Designing a nanobody against a Salinivibrio PTS sugar transporter subunit IIA

The binder covers an exposed strand edge, a neighbouring hydrophobic patch and a rim of polar loops on its target, PTS sugar transporter subunit IIA from Salinivibrio. All structures and outcomes here are computed rather than measured, so real binding may differ.

Target sequence: MVVDIEHGKLIVTAHEVVIQLPAMKLSMQVQSDSLQIIADANVLVADAGDVRWSLPLSAQHIALISDMTGIQPQ

Starting nanobody: EVQLVESGGGLVQPGRSLTLSCAASGFTISDFAMGWYRQAPGKQRELVAAIVGGILIIADSVKGRFTISRDNAKNSIYLQMNSLRPEDTALYYCAATSYDTGEDYWGQGTQVTVSS

Structure prediction before any mutation:
Amino acid sequence: MVVDIEHGKLIVTAHEVVIQLPAMKLSMQVQSDSLQIIADANVLVADAGDVRWSLPLSAQHIALISDMTGIQPQ
Amino acid sequence: EVQLVESGGGLVQPGRSLTLSCAASGFTISDFAMGWYRQAPGKQRELVAAIVGGILIIADSVKGRFTISRDNAKNSIYLQMNSLRPEDTALYYCAATSYDTGEDYWGQGTQVTVSS
């Protein structure tokens, strides 16, 4: 699944998520077991190596990511 | 002309808090990825926190203690640093990267020293 985000793309599979920001030459990959969904805020959170990131998304995209990855919202 | 001016650094005791400010001029911060980096003596410059589009990025070493924020009306970003530790001692830089061109801009830095 590919989601357009501000200035890039979010690529979601059952086992990983990748953020791509081409103008900044930035690509961040994380395994699905390192993701969290914060349901009240519609935020996807990841521990991506030496950094942690958070990304607000639409409720529809959060639900699709939850279904695809099996991650239970918190 | 693009300029980034950091302020708010100083000498503080462990466990205390500081707020760093970065005032931007010559560009609108919403058109740029904005971030804070730090460099301790003898170490490589490392990312502390960034706002990239709607993405908030925080270094694992400061998660739960540091928070980045943005005030578009003041064309400024901030770093709230809580529960400071001696290992946070560094020169803290504000940085901006154009979403359109990928060009990087850096401030001159503000020193934070955490010592008893």
């Amino acid at each position: 699944m590919v989601v357009d985000i501000e200035h890039g793309k979010l690529i979601v599979t059952a086992h990983e998520v990748v953020i791509q920001l081409p103008a900044m030459k930035l690509s961040m990959q994380v395994q699905s077991d390192s993701l969290q969904i914060i349901a009240d805020a519609n935020v996807l959170v990841a521990d991506a190596g030496d950094v942690r990131w958070s990304l607000p998304l639409s409720a529809q995209h959060i639900a699709l990511i939850s279904d695809m990855t099996g991650i239970q919202p918190q | 002309e693009v300029q980034l001016v950091e302020s708010g650094g100083g000498l503080v005791q462990p466990g205390r808090s500081l707020t760093l400010s970065c005032a931007a001029s010559g560009f609108t911060i919403s058109d740029f990825a904005m971030g804070w980096y730090r460099q301790a003596p003898g170490k490589q410059r490392e990312l502390v926190a960034a706002i990239v589009g709607g993405i908030l990025i925080i270094a694992d070493s400061v998660k739960g203690r540091f928070t980045i924020s943005r005030d578009n009306a003041k064309n400024s970003i901030y770093l709230q640093m809580n529960s400071l530790r001696p290992e946070d001692t560094a020169l803290y830089y504000c940085a901006a990267t154009s979403y359109d061109t990928g060009e990087d801009y850096w401030g001159q830095g503000t020193q934070v020293t955490v010592s008893s």

Numbering is sequential along each chain, and residues belong to the binder unless labelled as the target's. At the start, L56, I58 and D60, in and just after CDR2, form backbone hydrogen bonds with target S54, R52 and D50. Each variant is made from the best design so far, called the reference, and compared with it.

Problem: What does V52D+G54A+I57V+Y99F do to the starting design?

Solution: It brings a predicted gain and becomes the reference. In CDR2, D52 keeps target M24 but loses target L21, the new methyl of A54 rests on target P56, and V57 keeps target V51 but loses target M28. In CDR3, F99 stays against target H7 and trades target M24 for target A23, while L47 and A50 now meet that methionine. No single mutation can take the credit here.

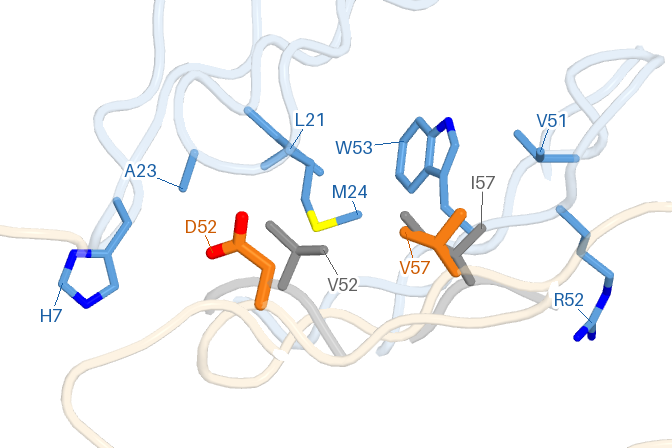
I57V and V52D near target L21, M24 and V51, with old side chains gray, new ones orange and target residues blue. Throughout, dashed lines are the polar contacts of just the one model drawn; the text follows the consensus of the predictions, so the two can differ.

Problem: How does L56H fare on the paired strand?

Solution: It scores level with the reference and is not kept. Histidine makes the same backbone hydrogen bond with target S54, a bond that needs no particular side chain.

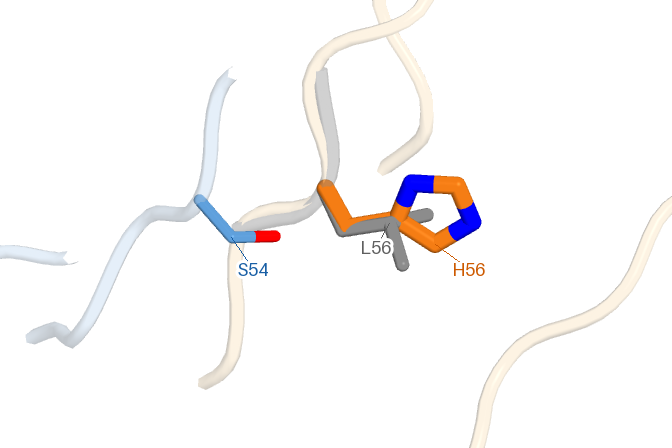
L56H beside target S54.

Problem: And L56P, at the same position?

Solution: Predicted binding is far weaker, and the binder cannot be placed reliably. Proline lacks a backbone amide hydrogen and distorts strands, which probably spoils the pairing with target S54.

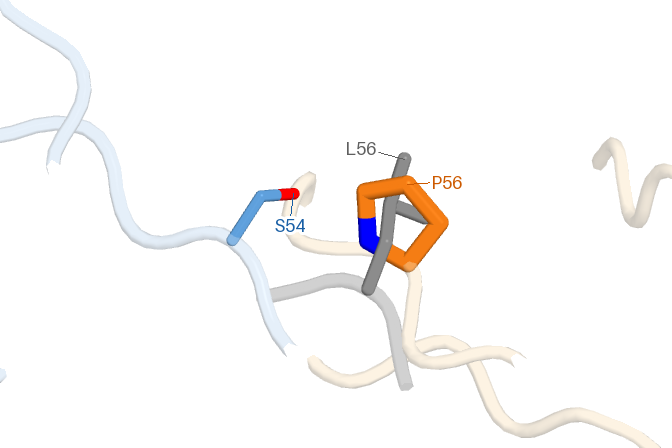
L56P near target S54, overlaid on the earlier pose.

Problem: What comes of restoring isoleucine with V57I?

Solution: This variant scores above the reference and replaces it. Both residues lie against target V51, but isoleucine may fill the space better. A close approach of like charges, D60 and target D47, also disappears in this model.

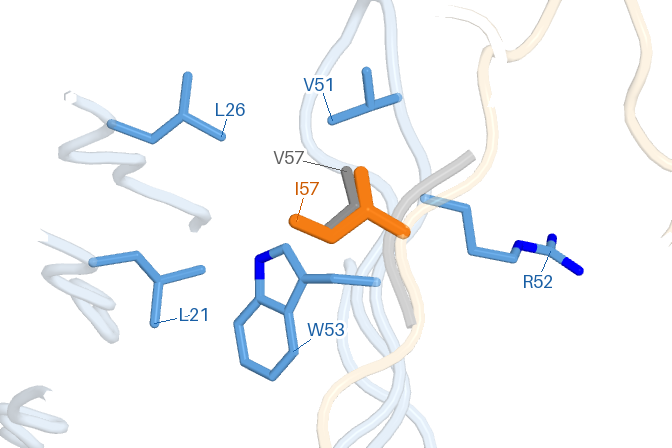
V57I among target L21, L26, V51 and W53.

Problem: What about S30W+G53P+I55P+D104L, spanning all three CDRs?

Solution: The predicted loss is large, with no dependable binding arrangement. Before, I55 nestles against target I19, L21 and L55, D104 forms a salt bridge with target K25, G53 grazes target E6, and S30 has no steady contact. The prolines may deform CDR2 and leucine cannot form the bridge, but these effects cannot be separated.

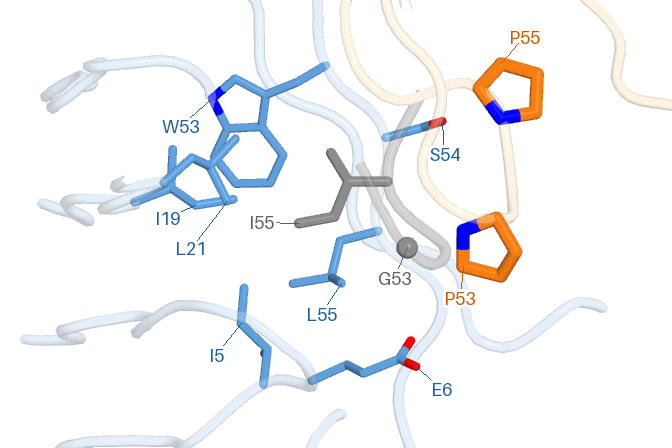
I55P and G53P near target E6, I19, L21 and L55, overlaid on the earlier pose.

Problem: How does D52V+I58Y+T97V+F99Y compare?

Solution: It scores far below the reference. V52 and Y99 keep their predecessors' contacts, but Y58 holds target R52 only through the backbone, and V97 loosens from target A23. L47 and A50 also leave target M24, and I57 leaves target V51, suggesting a generally looser fit.

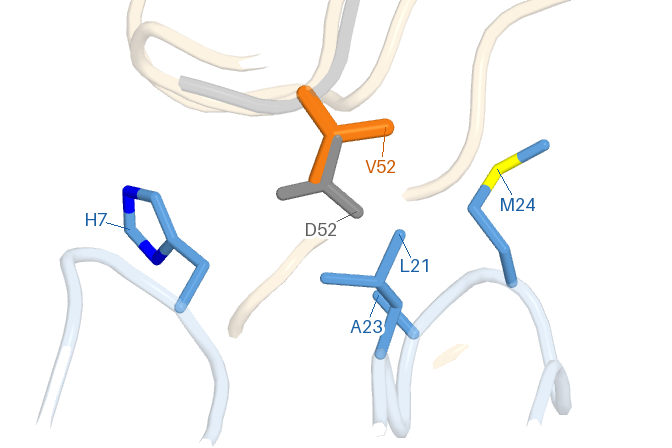
D52V, within the combined variant, near target H7, L21, A23 and M24.

Problem: What does F99Y do alone?

Solution: Predicted binding is essentially unchanged, so F99 stays. Either ring lies against target H7 and A23, and the added hydroxyl seems to matter little.

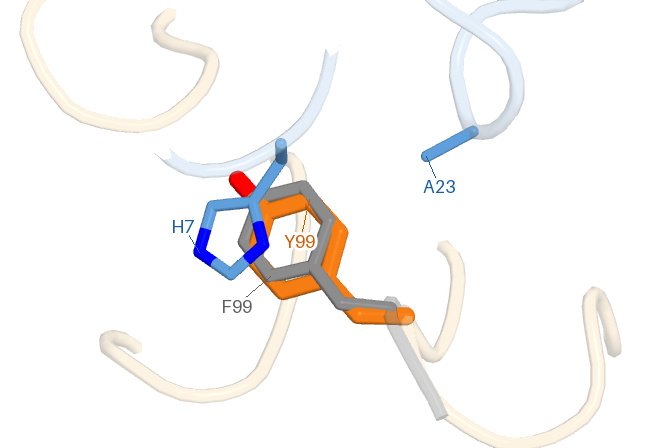
F99Y beside target H7 and A23.

Problem: And D52V alone?

Solution: It is expected to hurt. In this reference D52 contacts target L21 and M24, whereas valine reaches only the methionine. Hydrophobic neighbours do not guarantee that a more hydrophobic residue fits, and valine's branched shape may be awkward here.

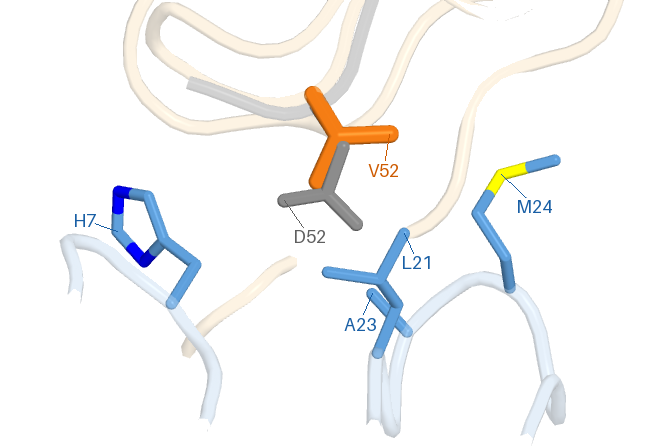
D52V near target H7, L21, A23 and M24.

Problem: What happens when G53E adds a side chain in CDR2?

Solution: A large predicted loss follows. Like glycine, glutamate only brushes target E6, but L47, D52 and A54 lose target M24, L21 and P56 respectively, while new contacts form elsewhere. Charge repulsion or the loss of glycine's flexibility may shift the loop.

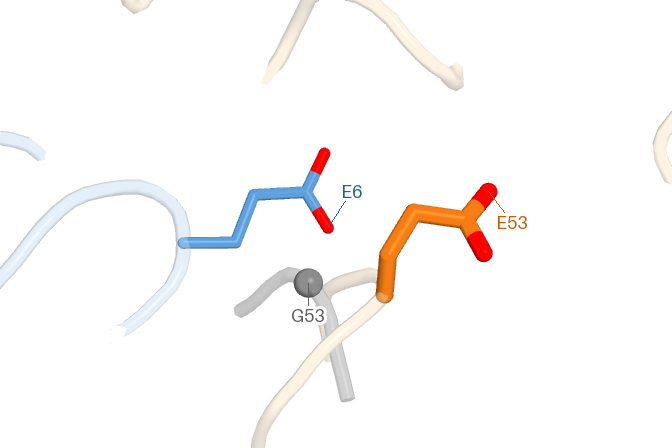
G53E beside target E6.

Problem: Where does A33K+D52M+A54I+T97F land?

Solution: It scores far below the reference, and its placement is uncertain. The original residues fit against target L21, A23, M24 and P56. Every replacement is larger, so crowding is a plausible cause.

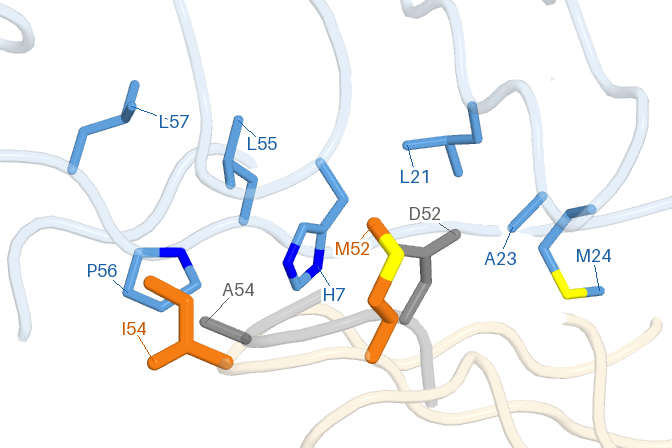
D52M and A54I near target L21, M24 and P56, overlaid on the earlier pose.

Problem: What is the effect of I55V, facing the hydrophobic patch?

Solution: Predicted binding is stronger, making this the new reference. Valine keeps target I19 and L21 and gives up target L55. A smaller residue may let the loop settle, though the contacts alone do not explain the gain.

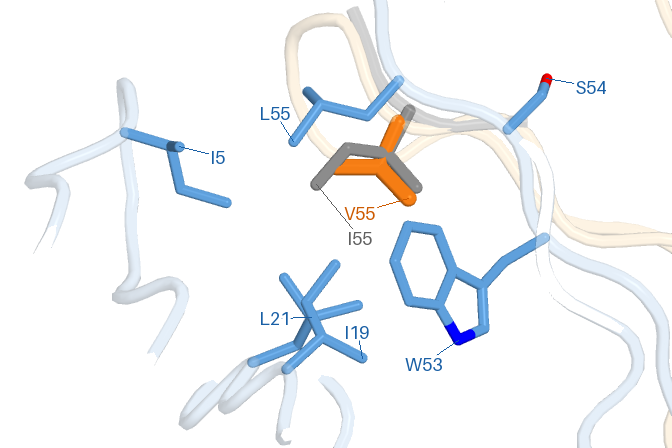
I55V among target I19, L21 and L55.

Problem: How does CDR2 respond to G53K+A54M+L56Q+I58E?

Solution: The set is expected to hurt greatly, and no trustworthy complex emerges. Long side chains replace G53, near target E6 and H7, and A54, against target P56. The strand residues bonded to target S54 and R52 turn polar. Crowding or a less stable strand could be responsible.

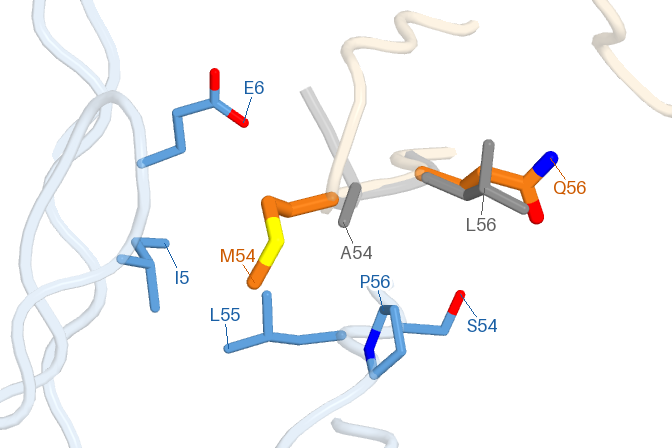
A54M and L56Q near target E6, S54 and P56.

Problem: What does F99S do in CDR3?

Solution: It gives a predicted loss. Serine only skims target H7 and A23, which the ring covered. D52 and G53 gain hydrogen bonds to target H7, apparently too little to compensate.

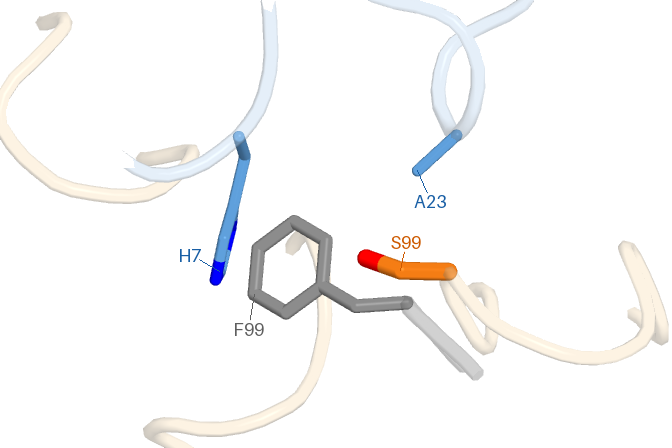
F99S beside target H7 and A23.

Problem: What follows from D52W+A54D+V55Y+A59F?

Solution: Predicted binding is much weaker. Yet W52 and Y55 both hydrogen bond to the backbone of target E6, and F59 reaches target M28 and V51. Meanwhile D54 slips from target P56, Y55 leaves target I19 and L21, and I57 loses target V51. The new rings may gain their contacts by displacing better ones.

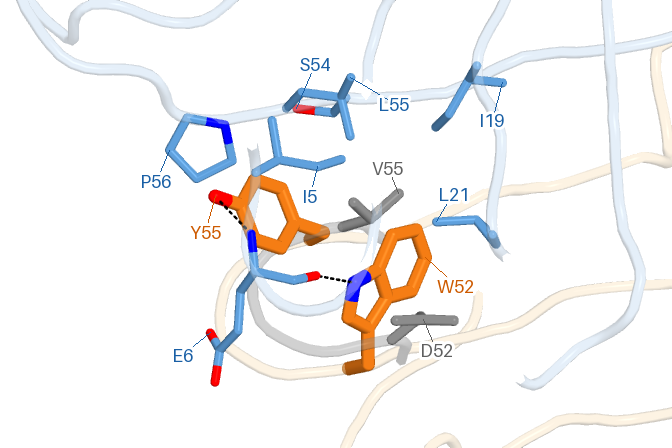
V55Y and D52W near target I5, E6, I19 and L21.

Problem: How does D52Y+I57V+I58W+F99Y perform?

Solution: It scores about the same, and the reference stands. Y52 hydrogen bonds to the backbone of target H7 and A23, W58 spreads over target R52, W53 and S54, and D60 gains a salt bridge with target R52. However, V57 makes only glancing contacts and Y99 loses target A23, so gains and losses may cancel.

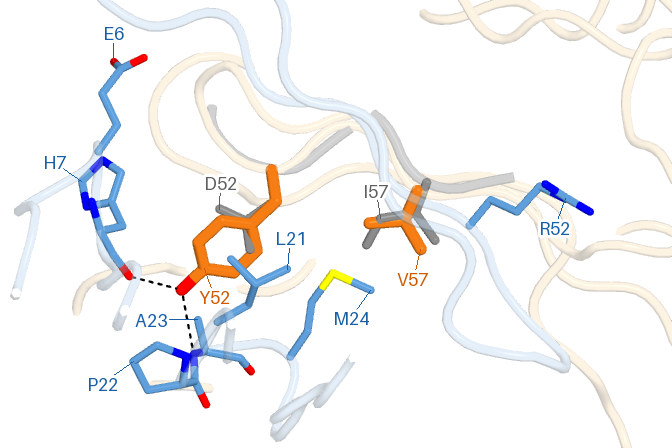
D52Y and I57V near target H7, L21, A23 and M24.

Problem: Does moving the side-chain branch with L56I matter?

Solution: No real change is predicted, and L56 stays. As with histidine, the backbone bond to target S54 survives.

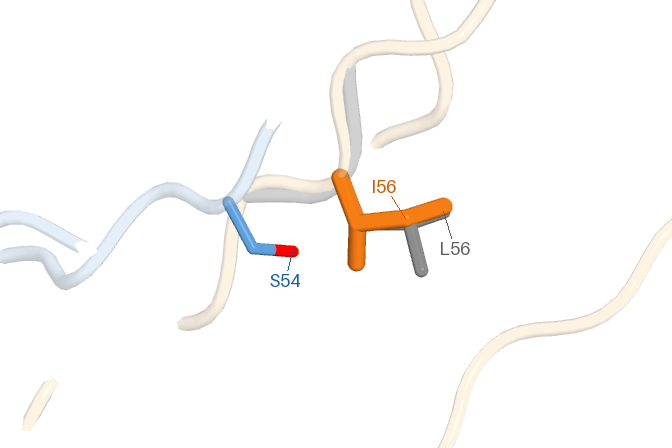
L56I beside target S54.

Problem: What does the longer side chain of I57M bring?

Solution: It is expected to be neutral and is not adopted. Methionine keeps target V51 and adds target L21, M24 and M28, but L47 loses target M24, perhaps offsetting the extra reach.

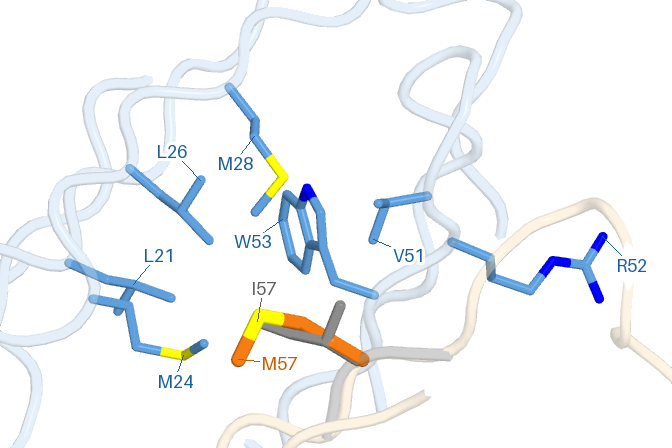
I57M among target L21, M24, M28 and V51.

The best design overall carries V52D+G54A+I55V+Y99F. It scores far above the start, and its interface is modelled with confidence.

Final nanobody: EVQLVESGGGLVQPGRSLTLSCAASGFTISDFAMGWYRQAPGKQRELVAAIDGAVLIIADSVKGRFTISRDNAKNSIYLQMNSLRPEDTALYYCAATSFDTGEDYWGQGTQVTVSS

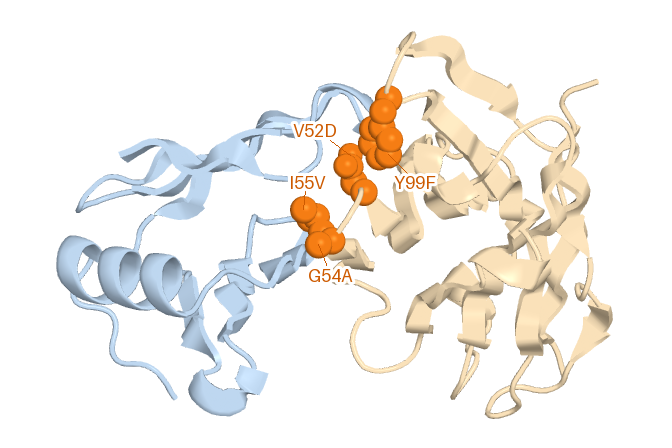
The final complex, with the target pale blue, the binder pale orange and side chains that differ from the start as orange spheres.

Against this target, the predictions favor a strand whose backbone at positions 56, 58 and 60 pairs with target S54, R52 and D50. Position 56 accepts leucine, isoleucine or histidine. Nearby they favor closely fitting hydrophobic residues: valine at 55 against target I19 and L21, isoleucine or methionine at 57 against target V51, and an aromatic ring at 99 over target H7 and A23. Aspartate is preferred to valine at 52. The best model also has A54 on target P56, L47 and A50 on target M24, and D104 bridging to target K25, though none of these is tested alone.

The predictions disfavor proline in the paired strand, glutamate in place of G53 and serine at 99. Adding several bulky residues at once is neutral at best, even when it creates new contacts.